Variants of an antibody Fv against a HigA family antidote protein

The target was a HigA family addiction module antidote protein from Bacteroidota: MANVFDKEGNEFRTPIAFHPGEFLLEEVEERGLKKTDFAKSIGMLPGNLSELFKGKRNINARIAVKLEIALGISAEYWLGLQSVYDLTIAREMEQV

The starting Fv, numbered sequentially along each chain, was: VH: EVTLKESGPALVKPTQTLTLTCTFSGFPLNDPVEKVGWIRQPPGKALEWLANILASDSKVYNPSLKNRLTISKDTSKNQVVLTMTNMDPVDTATYYCARGIIFWFDVWGQGTMVTVSS VL: DIQMTQSPSSLSASVGDRVTITCLASEDKKIYVAWYQQKPGKAPKLLIYYASILESGVPSRFSGSGSGTDYTLTISSLQPEDFATYYCQQSRNDRLTFGGGTKVEIK

Computed backbone of the complex, before any changes:
């Protein structure tokens, strides 16, 4: 959690946004899916899926559509998670 | 300015199908992150989410009501339509439509009261 | 789906009081939380999204915080126009769940 202060110096906290890979890992584990089989089903190398779970690889539109087909969760949801994460990081980096 | 307005019958008899129309303006519902959802509120009780429809025509329903709900849209008329089958007095509520951006509803209609009774 | 248990269900407070409302998620899963204000006879109004970011036009006396299962809405100095019912809402897997609501009344 990052600490942020208002004009009057009062402290408040900004939540850290989660990378969409964390949401995906939870879903894959909750469904009991084998990670290597899941990677194949979405057209992803197992190593790249591992990077995605760790937040080192981002979800693009192609992967989002494959996740929708594989999981029944909309592509727009996955892209929305990515956008929240990206904007949060970008805003934090603009604070000097 | 983004607005939404609900229309439909004020009174429905038990077992009938309710059809509600949401007419919206100020957004074309063509952005991938945009959705229109339906939420209801029984008198004096909490909000209950019913369904969403996205610009892509992807649809999501409250699992507890899944077999009773159908959502559709006609973007050429700026309308979203909800049908709910087999109405019961416990379904008496104010029904809202709302626009969602990403994960929440940022603009709401004023709601329409639907009473289900004999 | 993840349920949000909101507490208290009601409270009475005086103008100028600090008010805190809590929502507890039924599971320790990653969710995004929003807060809404609803005045009698009116539609809900979005106050806070991403657990802590104020919607445009919302007074700075409103704040949100939390992570994991515990989320809070705080009104630092209650004003007459803040007497309303407040709802939390979680989002996960394209599905949404509202808390039961907290009615804030004038003492």

Every structure and every change in binding described here was computed, and none was measured.

The first mutant carried heavy p.Leu54Phe, and the swap was predicted to be neutral for binding. Leucine at this CDR-H2 position rested against target Glu76, and phenylalanine did the same, while light Tyr32 lost its contact with target Val84. The larger ring found no new partner, and the parent sequence, meaning the best design so far, stayed as it was.

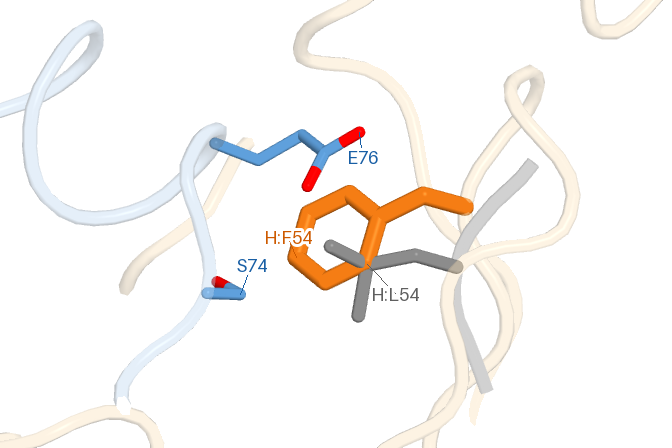
Heavy p.Leu54Phe beside target Ser74 and Glu76, with the old side chain in gray, the new one in orange and target residues in blue. In every panel, a dashed line is a polar contact in that particular model; the description keeps to bonds found in a majority of the models.

With heavy p.Ser56Thr / light p.Asn93Ser, the modelled binder performed like the parent sequence, and neither swap was kept. In CDR-H2, threonine retained serine's hydrogen bond to target Glu76 and added some packing. In CDR-L3, serine reproduced asparagine's contacts with the target: a hydrogen bond to Glu27, packing against Ile73 and a backbone hydrogen bond to Tyr77. Small polar residues apparently could do the same jobs at both positions.

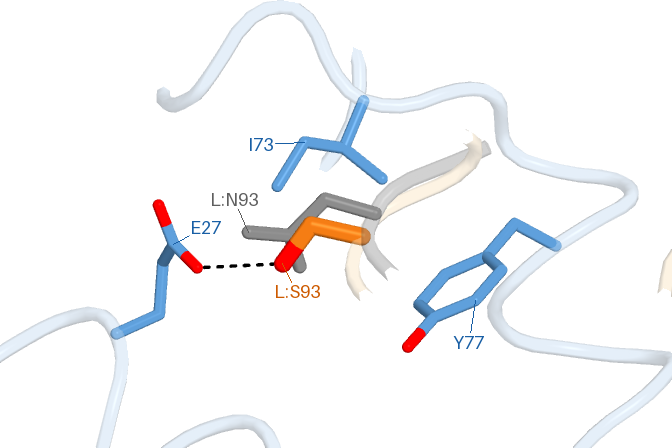
Light p.Asn93Ser with target Glu27, Ile73 and Tyr77.

Following heavy p.Ser56Lys / light p.Lys29Tyr, predicted binding was reduced. Heavy Ser56 had hydrogen-bonded to target Glu76, and light Lys29, in CDR-L1, had formed a salt bridge with target Glu30. The mutant could not be placed reliably on the target, so its own contacts were unknown. Losing a positive charge beside a glutamate was one plausible cost, and exchanging a short hydroxyl side chain for a long lysine was another.

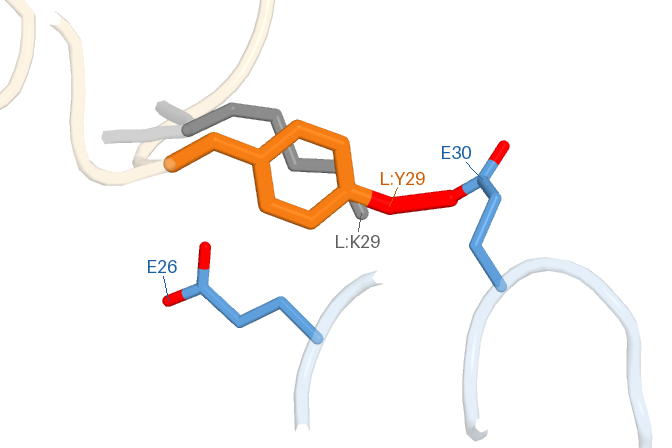
Light p.Lys29Tyr near target Glu26 and Glu30.

The pair heavy p.Leu54Lys / light p.Asn93Phe seemed to hurt binding in the prediction, and gave no dependable complex. Lysine might have been expected to suit target Glu76, where the leucine had packed. Phenylalanine, however, was bulkier than light Asn93, and its ring could not hydrogen-bond to target Glu27. Serine had been tolerated there, which suggested a preference for something small and polar, although either swap could have been responsible.

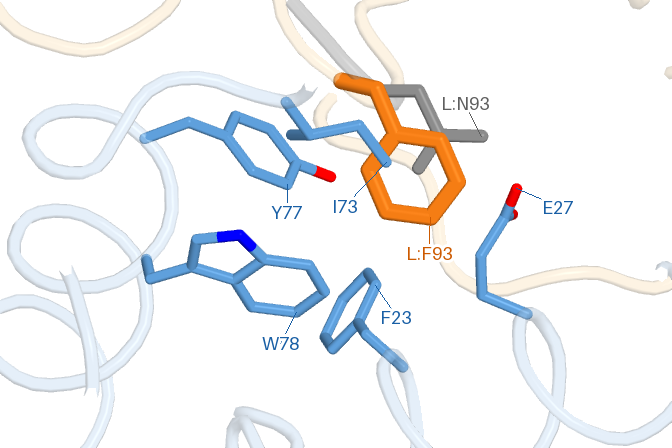
Light p.Asn93Phe, laid onto the earlier design's pose, among target Phe23, Glu27, Ile73, Tyr77 and Trp78.

The heavy p.Phe103Asn swap was predicted to hurt binding. This CDR-H3 phenylalanine had lain against target Tyr77, Gly80, Leu81 and Val84, a largely hydrophobic helix face where the glycine left room for a ring. With asparagine, the binding arrangement became uncertain. Because this was a single swap, the loss belonged to this position, probably because a small amide covered that surface poorly.

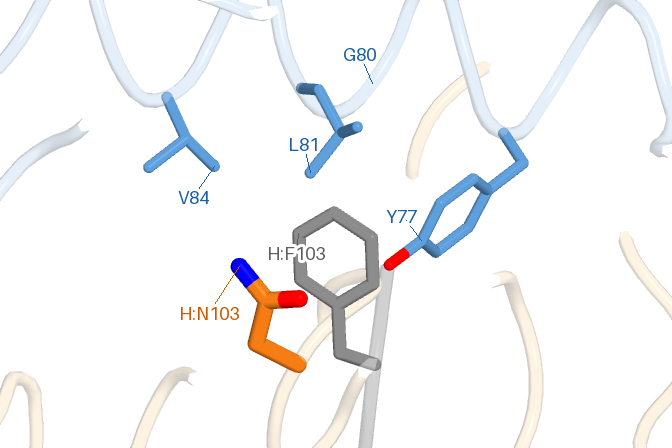
Heavy p.Phe103Asn with target Tyr77, Gly80, Leu81 and Val84.

The mutant with light p.Ser52Phe / p.Asp94Val fell far below the parent sequence in predicted binding. Light Ser52, in CDR-L2, had only grazed target Pro15, whereas light Asp94, in CDR-L3, had hydrogen-bonded to target Ser74 and leaned on Tyr77. No trustworthy pose emerged. Valine's side chain could not accept a hydrogen bond, which offered one explanation, but the added bulk at light position 52 could not be excluded.

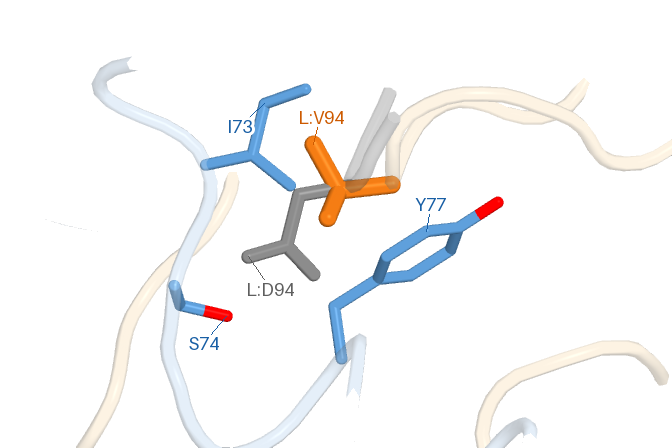
Light p.Asp94Val beside target Ile73, Ser74 and Tyr77.

After light p.Lys30Glu / p.Ser52Asn, computed binding was greatly reduced, and the Fv had no well-defined placement. Light Lys30, in CDR-L1, had stretched along target Phe18, Glu22, Phe23 and Glu26, making both a salt bridge and a backbone hydrogen bond with Glu26. A glutamate there would have faced acidic neighbours, so repulsion looked a likelier cause than the change to the peripheral serine.

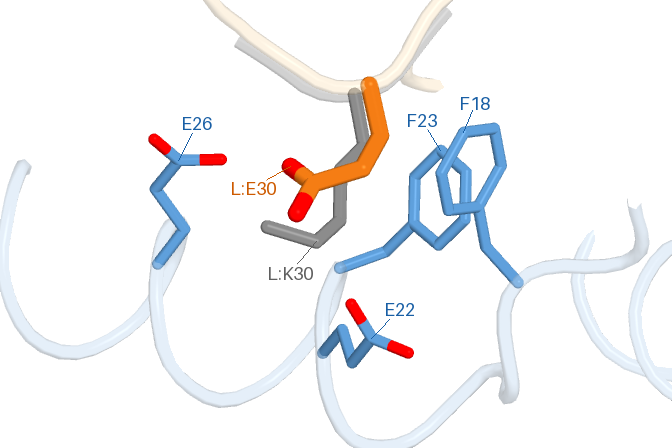
Light p.Lys30Glu with target Phe18, Glu22, Phe23 and Glu26.

For heavy p.Phe103Ser / light p.Arg92Glu, the prediction was that binding suffered badly. Light Arg92, in CDR-L3, had formed salt bridges with target Glu26, Glu27 and Glu30. The mutant reversed the charge facing that acidic cluster and also took the heavy-chain ring away from the hydrophobic helix face. Both probably mattered, but there was no reliable structure to inspect.

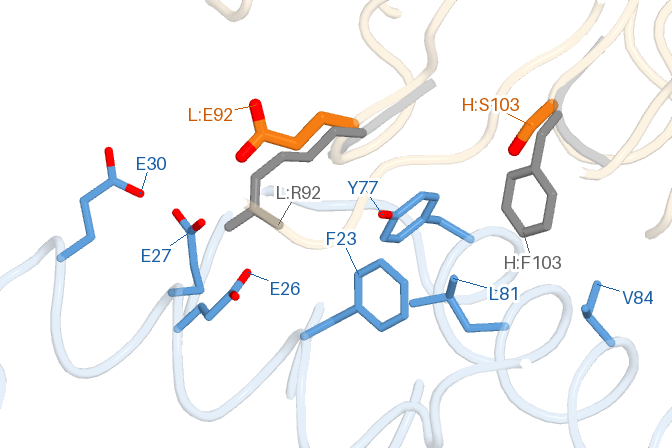
Light p.Arg92Glu and heavy p.Phe103Ser, laid onto the earlier design's pose, with target Glu26, Glu27, Glu30, Tyr77, Leu81 and Val84.

The heavy p.Leu54Phe / light p.Tyr32Met change was predicted to help binding, and this mutant became the parent sequence. Heavy Phe54 packed against target Glu76, as leucine had. In CDR-L1, methionine kept tyrosine's contacts with target Leu81 and Val84, but gave up Phe23 and the hydrogen bond to the Phe18 backbone. Elsewhere, light Asp94 gained packing against target Ser74, and light Lys30 lost its salt bridge. Since the heavy swap alone had been neutral, the gain pointed to the methionine, by itself or in combination. A flexible nonpolar side chain may have fitted more easily, though the contacts did not explain the improvement.

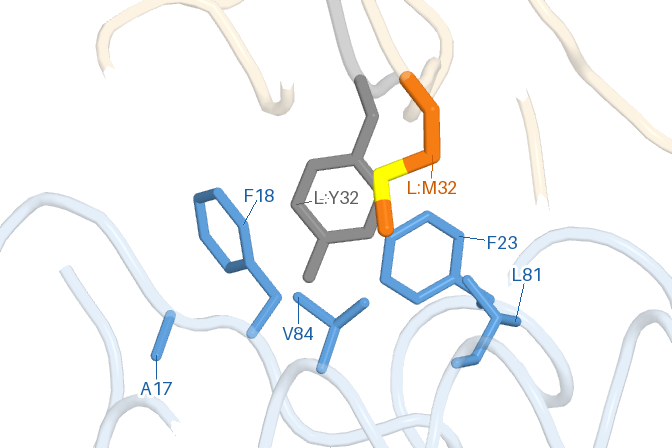
Light p.Tyr32Met among target Phe18, Phe23, Leu81 and Val84.

With heavy p.Val33Ala / light p.Tyr50Leu, the modelled binder outperformed the parent sequence, and both swaps were carried forward. Heavy position 33, in CDR-H1, had no consistent contact with the target before or after. Light Tyr50, in CDR-L2, had by then been touching target Ile16 and Val84 and hydrogen-bonding to the Ile16 backbone. Leucine kept only Val84, a good match for an aliphatic side chain, and the salt bridge from light Lys30 to target Glu26 returned. The smaller residues perhaps let the loops settle, but neither could be credited separately.

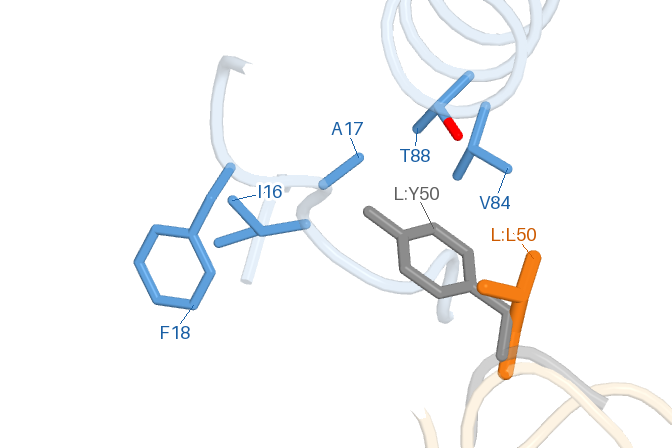
Light p.Tyr50Leu near target Ile16, Ala17, Phe18, Val84 and Thr88.

Following heavy p.Phe103Met / light p.Arg92Trp, predicted binding dropped sharply, leaving no credible pose. Methionine was still hydrophobic, but lacked the flat ring that had covered target Tyr77, Gly80 and Leu81. Tryptophan offered bulk without the charge that had paired with target Glu26, Glu27 and Glu30. The result suggested that shape, charge or both counted for more than hydrophobicity alone.

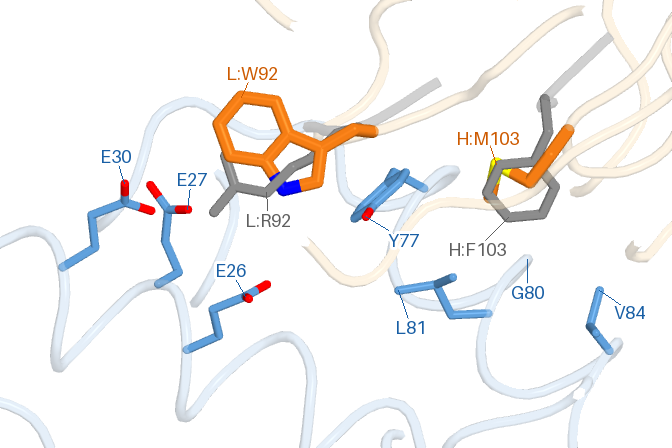
Heavy p.Phe103Met and light p.Arg92Trp with target Glu26, Glu27, Glu30, Tyr77, Gly80 and Leu81.

The single swap heavy p.Ile102Val seemed to help binding in the prediction, and it joined the parent sequence. In the preceding design, this CDR-H3 isoleucine had merely brushed target Glu76, Tyr77 and Gly80. Valine, one carbon smaller, sat against Gly80, and light Ile53 gained a contact with target Ile16. The shorter branch probably allowed a closer approach to the helix, where the glycine had no side chain in the way.

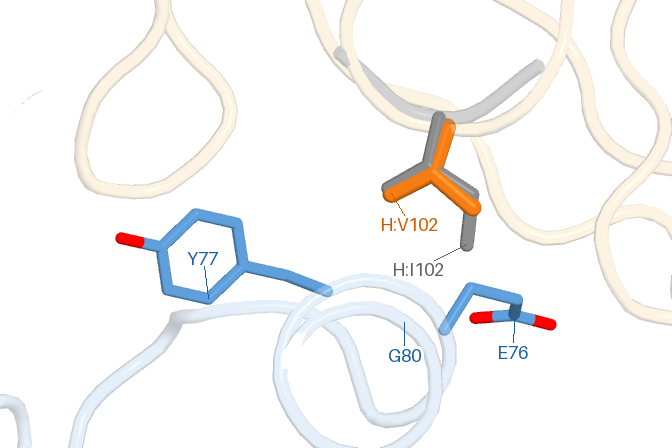
Heavy p.Ile102Val beside target Glu76, Tyr77 and Gly80.

The heavy p.Phe103Ile / light p.Asp94Leu change was predicted to hurt binding severely. Light Asp94 had been hydrogen-bonding to both the side chain and the backbone of target Ser74, something a leucine side chain could not do. Isoleucine, meanwhile, put a branched shape where a ring had met target Tyr77, Gly80 and Leu81. The complex was too uncertain to read, and either loss could have explained the result.

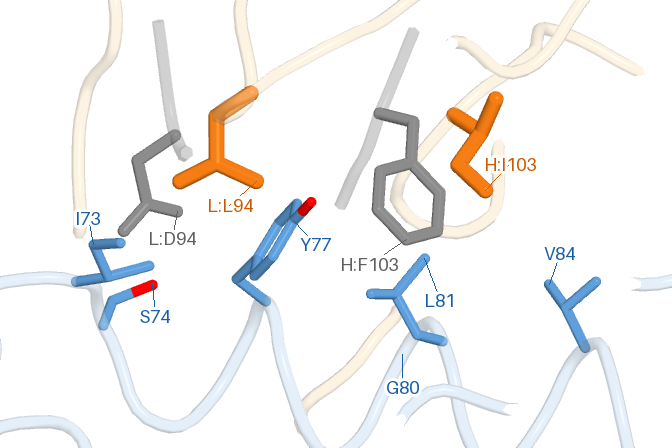
Light p.Asp94Leu and heavy p.Phe103Ile with target Ser74, Tyr77, Gly80 and Leu81.

Carrying light p.Ile53Ala / p.Arg92Gly, the modelled binder underperformed the parent sequence by a wide margin. In CDR-L2, alanine lost isoleucine's packing against target Ile16 and only skimmed Pro15. Glycine gave up the salt bridges to target Glu26, Glu27 and Glu30, and made just a faint contact with Tyr77. Light Lys30 also lost its salt bridge, and light Asp94 its packing against target Ser74. Removing partners from the acidic cluster was the likely main cost, though the swaps were not separated.

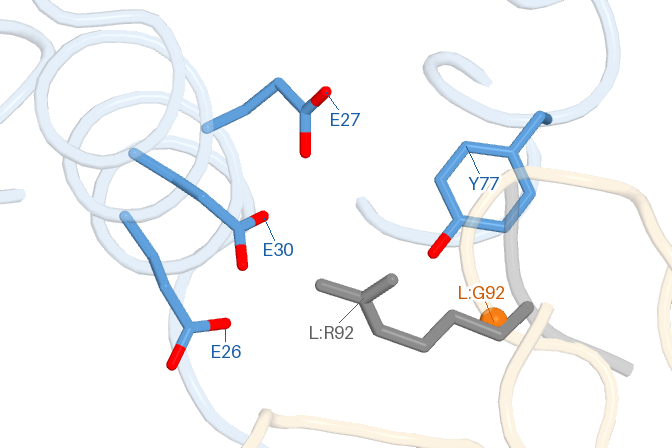
Light p.Arg92Gly with target Glu26, Glu27, Glu30 and Tyr77.

After heavy p.Ser56Arg / p.Phe103Leu, expected binding was much reduced. Despite its complementary charge, arginine hardly reached target Glu76, and serine's hydrogen bond was gone. Leucine still met target Tyr77 and Leu81 but no longer Gly80. Here too, light Lys30 lost its salt bridge and light Asp94 its packing against target Ser74, hinting that a poorer heavy-chain fit had disturbed the wider interface.

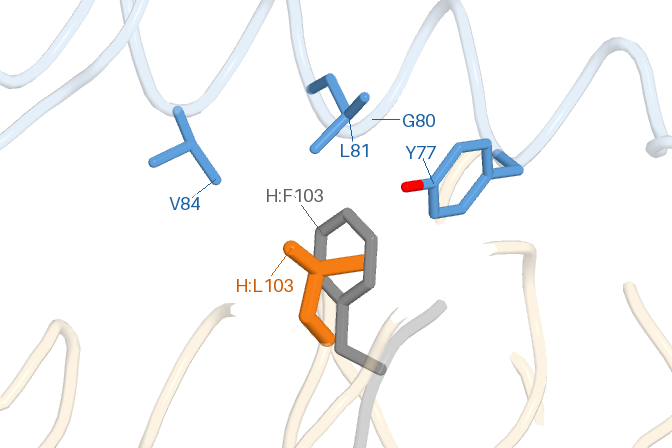
Heavy p.Phe103Leu with target Tyr77, Gly80, Leu81 and Val84.

The pair heavy p.Ser56His / light p.Lys30Trp appeared very damaging to predicted binding. Histidine lost the hydrogen bond to target Glu76. Tryptophan preserved lysine's packing along target Phe18, Glu22, Phe23 and Glu26, and the backbone hydrogen bond, but not the salt bridge, while light Ile53 came away from target Ile16. An earlier mutant had improved despite losing that same bridge, so its absence was probably not the whole story. The missing charge, the added bulk or the histidine could each have contributed.

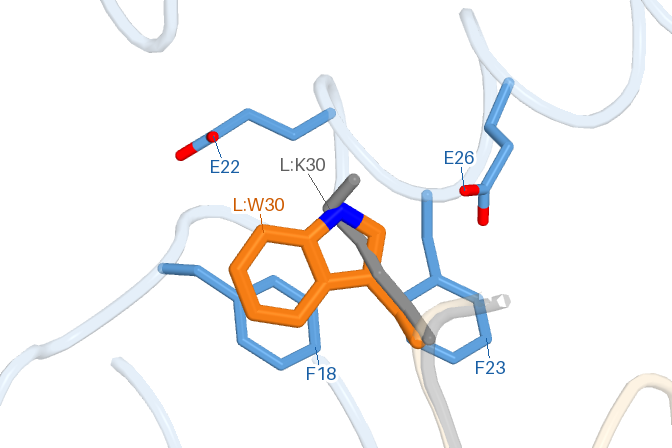
Light p.Lys30Trp alongside target Phe18, Glu22, Phe23 and Glu26.

The light p.Lys30Val / p.Asp94Phe change greatly weakened computed binding, and no convincing complex was obtained. Valine had neither the reach nor the charge with which lysine had engaged target Glu26, and phenylalanine lacked aspartate's hydrogen-bonding group for target Ser74. Hydrophobic replacements again seemed ill suited to at least one of these positions.

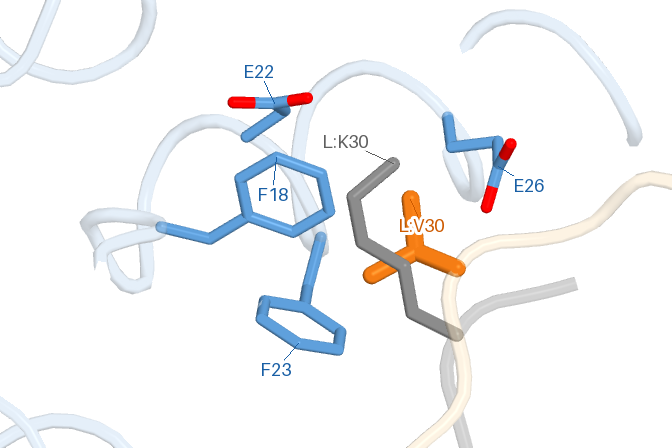
Light p.Lys30Val near target Phe18, Glu22, Phe23 and Glu26.

The best design overall combined heavy p.Val33Ala / p.Leu54Phe / p.Ile102Val with light p.Tyr32Met / p.Tyr50Leu. It ranked far above the start in predicted binding, with a confidently modelled interface, and its sequence was: VH: EVTLKESGPALVKPTQTLTLTCTFSGFPLNDPAEKVGWIRQPPGKALEWLANIFASDSKVYNPSLKNRLTISKDTSKNQVVLTMTNMDPVDTATYYCARGIVFWFDVWGQGTMVTVSS VL: DIQMTQSPSSLSASVGDRVTITCLASEDKKIMVAWYQQKPGKAPKLLIYLASILESGVPSRFSGSGSGTDYTLTISSLQPEDFATYYCQQSRNDRLTFGGGTKVEIK

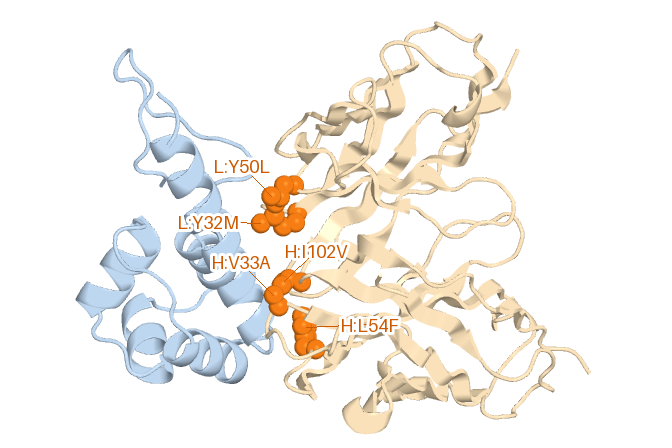
The whole final complex, with the target in pale blue, the binder in pale orange and the side chains that differ from the start as orange spheres.

So what did this target want from a binder? Opposite its acidic helix, at Glu26, Glu27 and Glu30, the predictions favored long, positive side chains: light Lys29, Lys30 and Arg92. Against target Tyr77, Gly80 and Leu81 they favored the aromatic ring of heavy Phe103, with a compact Val102 beside it. They also favored short hydrogen-bonding residues, namely heavy Ser56 for target Glu76, light Asn93 for target Glu27 and light Asp94 for target Ser74, with threonine and serine tolerated at the first two, respectively. Near target Val84, the better designs carried methionine and leucine in place of light Tyr32 and Tyr50.

The things to avoid, by the same predictions, were removing or reversing those positive charges, replacing heavy Phe103 even with an aliphatic hydrophobic residue, and putting bulky or nonpolar side chains at the hydrogen-bonding positions. Most of these preferences came from paired swaps, so the firmest were those at heavy positions 102 and 103, where a single swap changed the outcome.